The site on this cupredoxin from a Vulcanimicrobiota bacterium mixes aliphatic and aromatic side chains with charged groups and exposed backbone. A binder must cover greasy surface without stranding the polar atoms beside it.

Target sequence: MKKGRIALLVGTCLSLALAGCGGSTAGTGSGSSTPVYVHMNGGNEFLEPTVAVSPGEPVVFVNEDTEPHTVLGYHPSTGKLNPVINGDPAGTPGAGHPVATYTVRLKKPGIYAYYCSVHAVLAKTYGSAVQPAHRPGVHGYPGAMAGEIIVTTDPTLIAQNPASSAKKVLNGYFGG

Starting 75-residue minibinder: MEAARSPDGFAALAKDEDGDRYWVVTFRDRGRPRNYLVPASRISEEDLEELLRRIREASERLSADLDAFLRRVLA

Predicted structure:
Amino acid sequence: MKKGRIALLVGTCLSLALAGCGGSTAGTGSGSSTPVYVHMNGGNEFLEPTVAVSPGEPVVFVNEDTEPHTVLGYHPSTGKLNPVINGDPAGTPGAGHPVATYTVRLKKPGIYAYYCSVHAVLAKTYGSAVQPAHRPGVHGYPGAMAGEIIVTTDPTLIAQNPASSAKKVLNGYFGG
Amino acid sequence: MEAARSPDGFAALAKDEDGDRYWVVTFRDRGRPRNYLVPASRISEEDLEELLRRIREASERLSADLDAFLRRVLA
Repeated sequence: MKKGRIALLVGTCLSLALAGCGGSTAGTGSGSSTPVYVHMNGGNEFLEPTVAVSPGEPVVFVNEDTEPHTVLGYHPSTGKLNPVINGDPAGTPGAGHPVATYTVRLKKPGIYAYYCSVHAVLAKTYGSAVQPAHRPGVHGYPGAMAGEIIVTTDPTLIAQNPASSAKKVLNGYFGG
Repeated sequence: MEAARSPDGFAALAKDEDGDRYWVVTFRDRGRPRNYLVPASRISEEDLEELLRRIREASERLSADLDAFLRRVLA
């Protein structure tokens, strides 16, 4: 007999109700096992650049661009890589193809900063903490392709996550 | 209590894994996200009040000024 824990969570809710058994509601900051999504597109950006999750709640990076992007963690105080976030979901060649994802679960409360090394570089700014900057010589607007996951038990912060967008964006430069 | 949000902006105070406090700031500039980590020790109370006000009022038109403001704070 199977255990509700896993079935409950993954929001099988069941699978039925796949999203959230155990009383959760889908896509909210309710602390359910429903994933929080961060989408990448051809605009070379993370569409939900700051999200907050409970410890252990999955964050799923969805690459809706035709080219690959990386999701590399870094420590803002030193600029060193943080290997707890290290993904490289492949690009999607066109509509109708499976979209690559990268999932991370972070247990310790804190800020987990990340960037795309294809489109950004880590730089020191005015003697401050390391800030990602736009990588010279690549397409994109002058901002940096970067973001943060906040792992917290504060339900007010979690409730302020943007609604998950499942919008498919193949290339931001051509279709915005 | 330490957060502000609008359709085009977000700021929240959080700690990194070493306990250092940062304002995590995200806003849209001409439809594109900008993202800053502001050490809490580097922002004055006056600048923080201004940051939170600008985030609550964030719009595409105001976001270029917010970028310049944050660059000065991080200087």

Nothing here is measured in a lab: structures and outcomes alike are computed predictions. Each variant is made from, and compared with, the incumbent, the best design so far. Residues belong to the binder unless marked as the target's.

## Variant 1

Problem: E17's backbone hydrogen-bonds to target K108, P33 contacts target E45 and Y141, and L37 packs against target P76 and E148. Will E17Y/P33Y/L37A let the binder engage the target more strongly?

Solution: No, far less strongly, by prediction. No reliable pose emerges, so lost leucine packing is only a suspect.

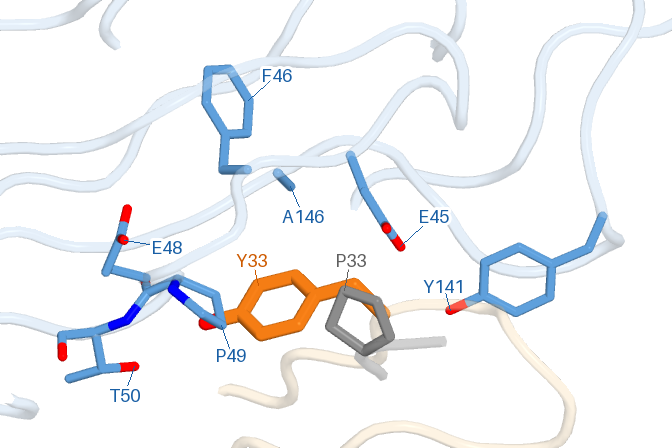
P33Y overlaid on the earlier pose near target E45 and Y141, with the old side chain gray, the new orange and the target blue. The close-ups each come from a single predicted structure, whose polar contacts are dashed; the text follows the consensus of the predictions, so the two can differ.

## Variant 2

Problem: R32 hydrogen-bonds to target G43 and Y141, and L37 lies against target E148. Were the binder to carry R32A/L37E, how would it fare?

Solution: Likely far worse than the incumbent. Its placement is uncertain, but a carboxylate beside target E148 may be repelled, and alanine lacks arginine's reach.

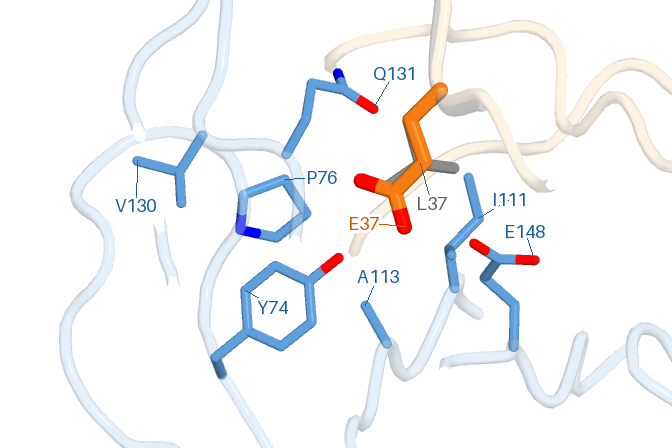
L37E overlaid on the earlier pose near target P76 and E148.

## Variant 3

Problem: Loop residue E17 contacts target K108, V24 covers target T50, I111, E148 and I150, and S63 has no steady partner. How is the thermodynamic favourability of binding affected by E17P/V24A/S63A?

Solution: It is predicted to be about the same, so the incumbent stays. P17 meets target Y112, while A24 retains only target E148. A gain may offset a loss.

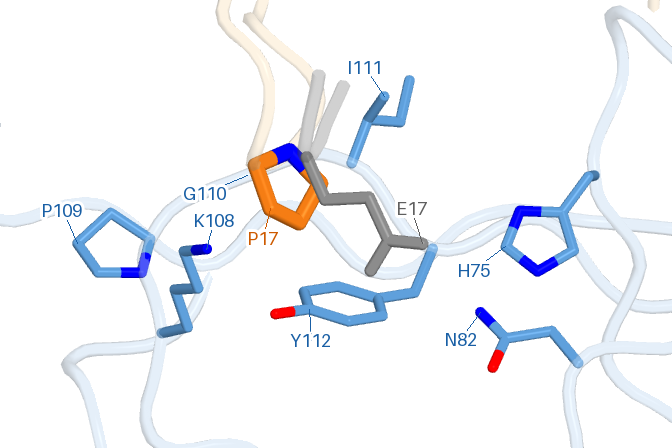
E17P near target K108 and Y112.

## Variant 4

Problem: On the first strand, A14 rests on target I111, and D16 grazes target G110 and I111. Will A14G/D16S strengthen engagement?

Solution: Yes, binding is predicted to be stronger, and this becomes the incumbent. Both new residues only brush the target, but D18 gains a hydrogen bond to target S77's backbone, and M1 reaches target I150 and L157. Smaller side chains may let their neighbours settle.

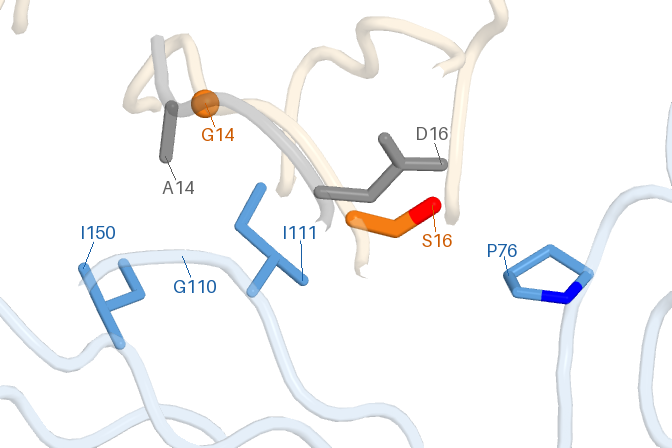
A14G/D16S near target P76 and I111.

## Variant 5

Problem: G14 grazes target I111, D18 hydrogen-bonds to target S77, and R71 leans on target Y126. How would a binder carrying G14I/D18H/R71W fare?

Solution: Likely far worse. I14 packs against target I111 and I150, and W71 keeps target Y126, but the binder shifts. H18 loses target S77, and K15 loses its backbone pairing with target I111. Bulk at position 14 may pry the strand away.

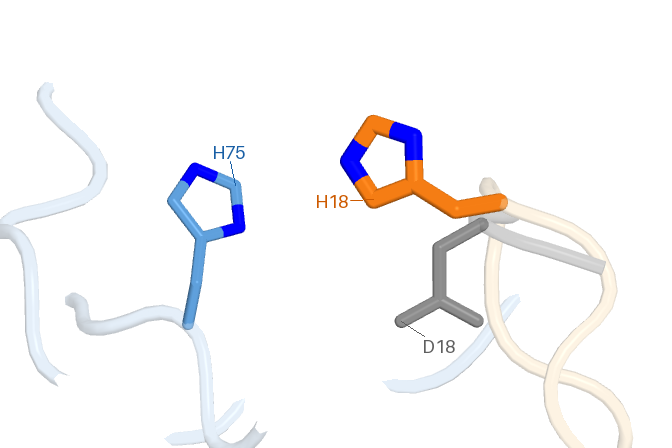
D18H near target H75, with the old binder overlaid on the new pose.

## Variant 6

Problem: A12 lightly touches target I150 and L157, and terminal A75 grazes target Y126. What does A12R/A75P do to the favourability of binding?

Solution: It goes down sharply in the prediction, leaving no dependable pose. A charge on that hydrophobic patch is a plausible cause.

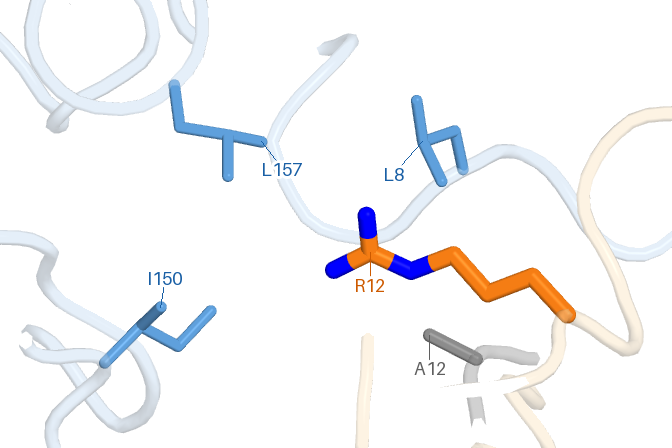
A12R near target I150 and L157.

## Variant 7

Problem: F10 covers target T50, I150 and L157, and A12 skims the latter two. L13 and A58 lack steady contacts. Will F10R/A12V/L13K/A58G let the binder engage more strongly?

Solution: Yes, by prediction, and all four mutations carry forward. R10 hydrogen-bonds to target Q160, V12 packs against target I150 and L157, and K13 brushes target I111. Valine, which suits strands, may take over phenylalanine's hydrophobic role.

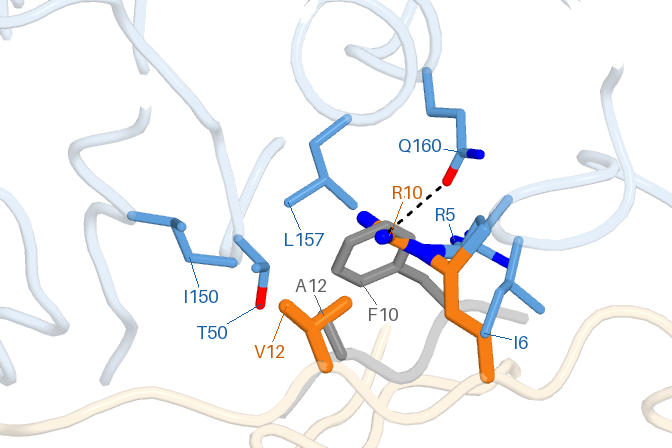
F10R/A12V near target I150, L157 and Q160.

## Variant 8

Problem: E17 now hydrogen-bonds to target N82 and touches target Y112, R34 grazes target Y141 and G143, and E60 has no steady partner. How would the binder fare with E17P/R34V/E60P?

Solution: Likely better, and it becomes the incumbent. P17 lies against target Y112 and V34 against target G143, while Y22 gains target A129 and D29 gains target P142. The prolines may stiffen their loops, though no mutation is isolated.

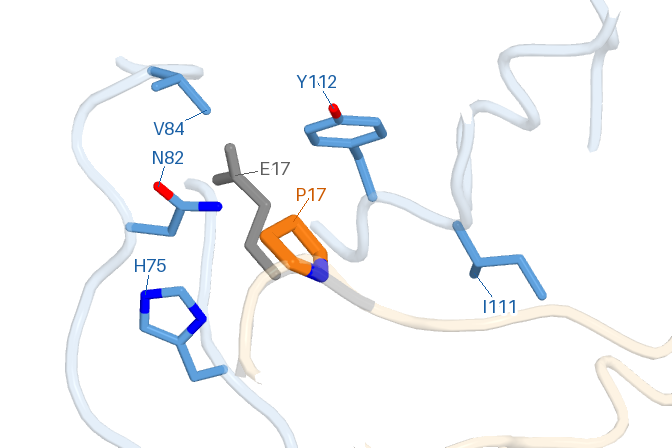
E17P near target N82 and Y112.

## Variant 9

Problem: V24 sits against target I111 and E148, and Y36 against target Y126. How is the favourability of binding affected by V24A/Y36F?

Solution: It is predicted to go down. A24 no longer reaches target I111, and F36 only skims target Y126 and Q131. Thinner packing at either position could be responsible.

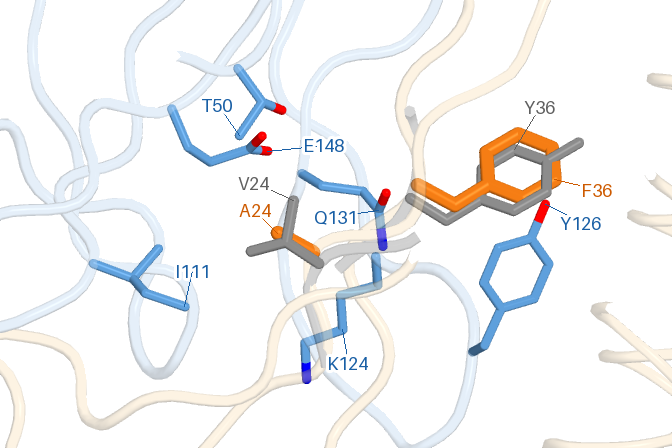
V24A/Y36F near target I111, Y126 and E148.

## Variant 10

Problem: A4 has no steady contact, D29 touches target P142, and N35 hydrogen-bonds to target E148. D67 forms a salt bridge with target K124 and a hydrogen bond with target Y126. Will A4Y/D29E/N35L/D67N strengthen engagement?

Solution: No, predicted binding is far weaker. E29 moves to target Y141, L35 packs against target G147 and E148, and N67 merely grazes target T125. Leaving target E148 and K124 without these polar partners probably costs more than the packing repays.

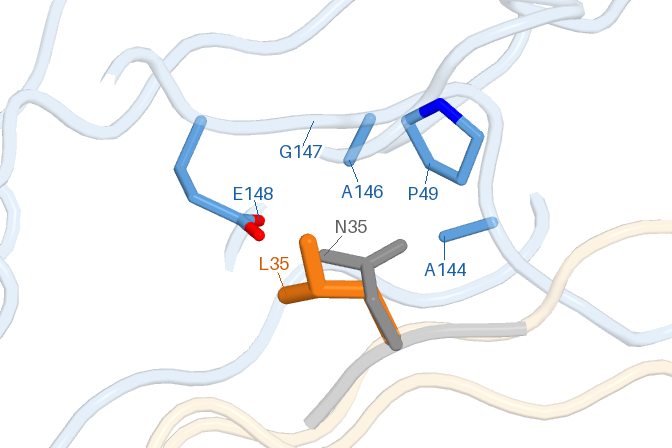
N35L near target G147 and E148.

## Variant 11

Problem: On the second strand, R21 has no steady partner, while V24 contacts target I111 and E148. Were the binder to carry R21L/V24A, how would it fare?

Solution: Likely worse. The pose moves, L21 finds no partner, and A24 again loses target I111. This points toward a role for valine, although variant 3 tolerates its loss, perhaps through compensation by the accompanying mutations.

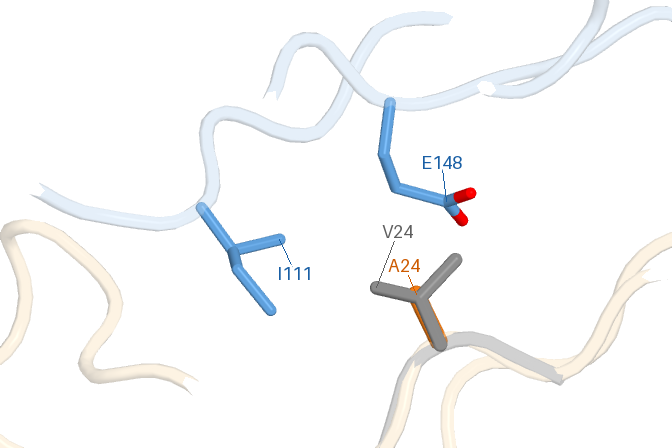
V24A near target I111 and E148, with the old binder overlaid on the new pose.

## Variant 12

Problem: T26 grazes target T50, and E57, in the first helix, lacks steady contacts. How does T26S/E57A affect the favourability of binding?

Solution: Computed favourability falls. S26 gains a hydrogen bond to target T50, while L37 loses target Y74. These contacts do not clearly explain the decline.

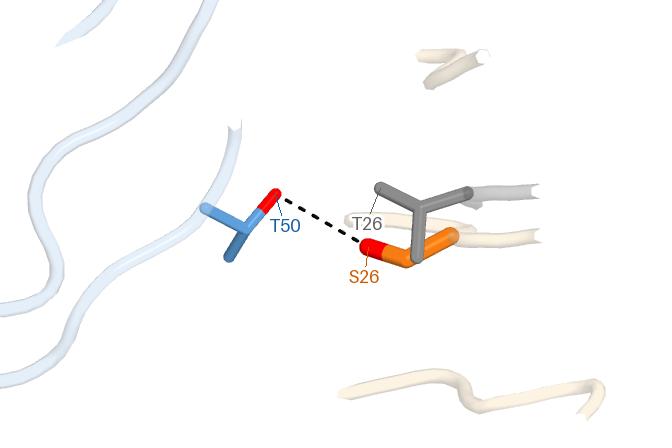
T26S near target T50.

## Variant 13

Problem: S16 brushes target P76 and I111, R28 grazes target L47, R30 hydrogen-bonds to target Y141, and D67 holds target K124 and Y126. Will S16F/R28I/R30I/D67E let the binder engage more strongly?

Solution: No, far less strongly, as modelled. F16 packs against target P76, I111 and A113, and I28 skims target N171, but I30 loses its partner and E67 lacks the salt bridge. The polar losses may outweigh the added packing; keeping a charge does not guarantee keeping its geometry.

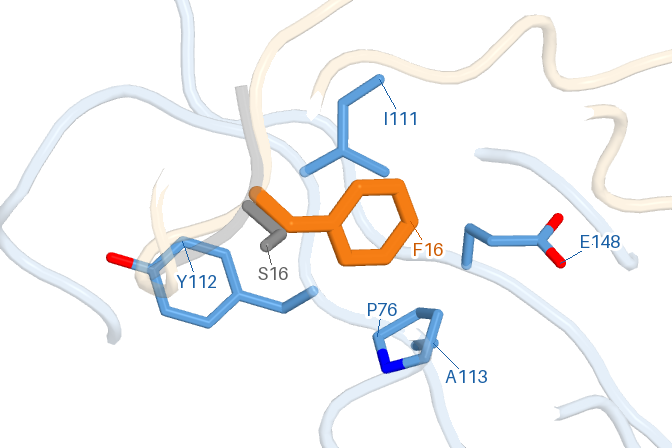
S16F near target P76, I111 and A113.

## Variant 14

Problem: K15 pairs with target I111's backbone, P17 touches target Y112, L37 nestles among target Y74, P76 and E148, and L70 meets target Y126. How would a binder with K15R/P17E/L37S/L70F fare?

Solution: Likely far worse. R15, E17 and F70 keep those partners, but S37 trades its packing for a hydrogen bond to target E148. Every variant replacing L37 fares badly, suggesting that hydrophobic bulk matters here, though none changes it alone.

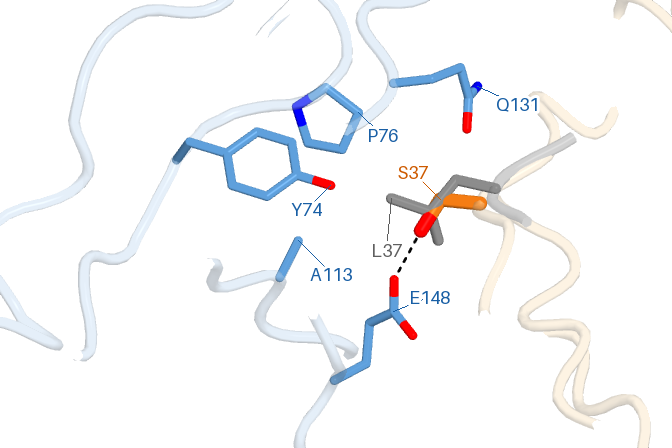
L37S near target Y74, P76 and E148.

## Variant 15

Problem: D8 has no steady contact, K15 pairs with target I111, T26 skims target T50, and N35 hydrogen-bonds to target E148. How is the favourability of binding affected by D8N/K15R/T26S/N35A?

Solution: It is expected to go down. Contacts at the first three positions are unchanged, while A35 touches target P49 and gives up target E148. The missing hydrogen bond may matter, as in variant 10, but T26S also appears in the weaker variant 12.

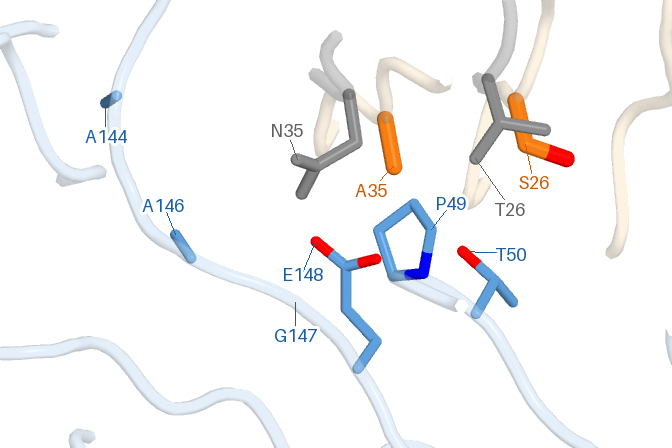
T26S/N35A near target P49, T50 and E148.

## What the target wants

The best design is variant 8, which carries F10R/A12V/L13K/A14G/S16 in its first strand, the serine coming from D16S, together with E17P/R34V/A58G/E60P. It is predicted to bind far better than the start, with a confidently modelled interface.

Final sequence: MEAARSPDGRAVKGKSPDGDRYWVVTFRDRGRPVNYLVPASRISEEDLEELLRRIREGSPRLSADLDAFLRRVLA

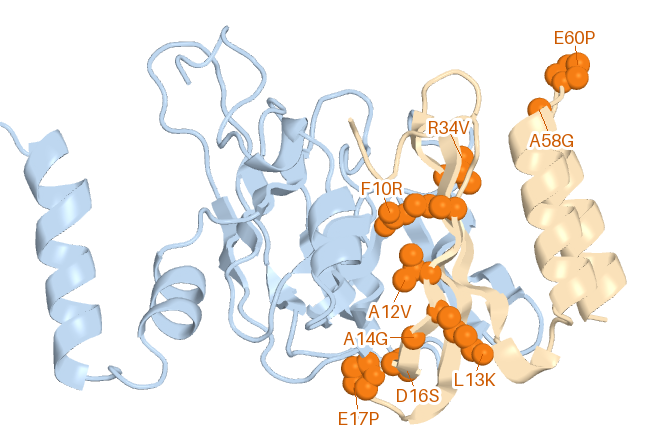
The final complex, with the target pale blue, the binder pale orange and side chains differing from the start as orange spheres.

The predictions favor aliphatic side chains on the binder's strands: V12 against target I150 and L157, V24 against target I111, and L37 among target Y74, P76 and E148. They also favor small residues at 14 and 16, flanking K15's backbone bond to target I111, and packing around target Y126 by Y36, P39 and the second helix.

Around this core, the favored designs supply polar partners: R10 for target Q160, D18 for target S77, R30 and R32 for target Y141, N35 for target E148, and D67 for target K124. The predictions disfavor charge at 12 or 37, a small residue at 37, bulk at 14 or 16, and exchanging those polar partners for hydrophobic ones. Because every variant combines mutations, each preference remains an inference.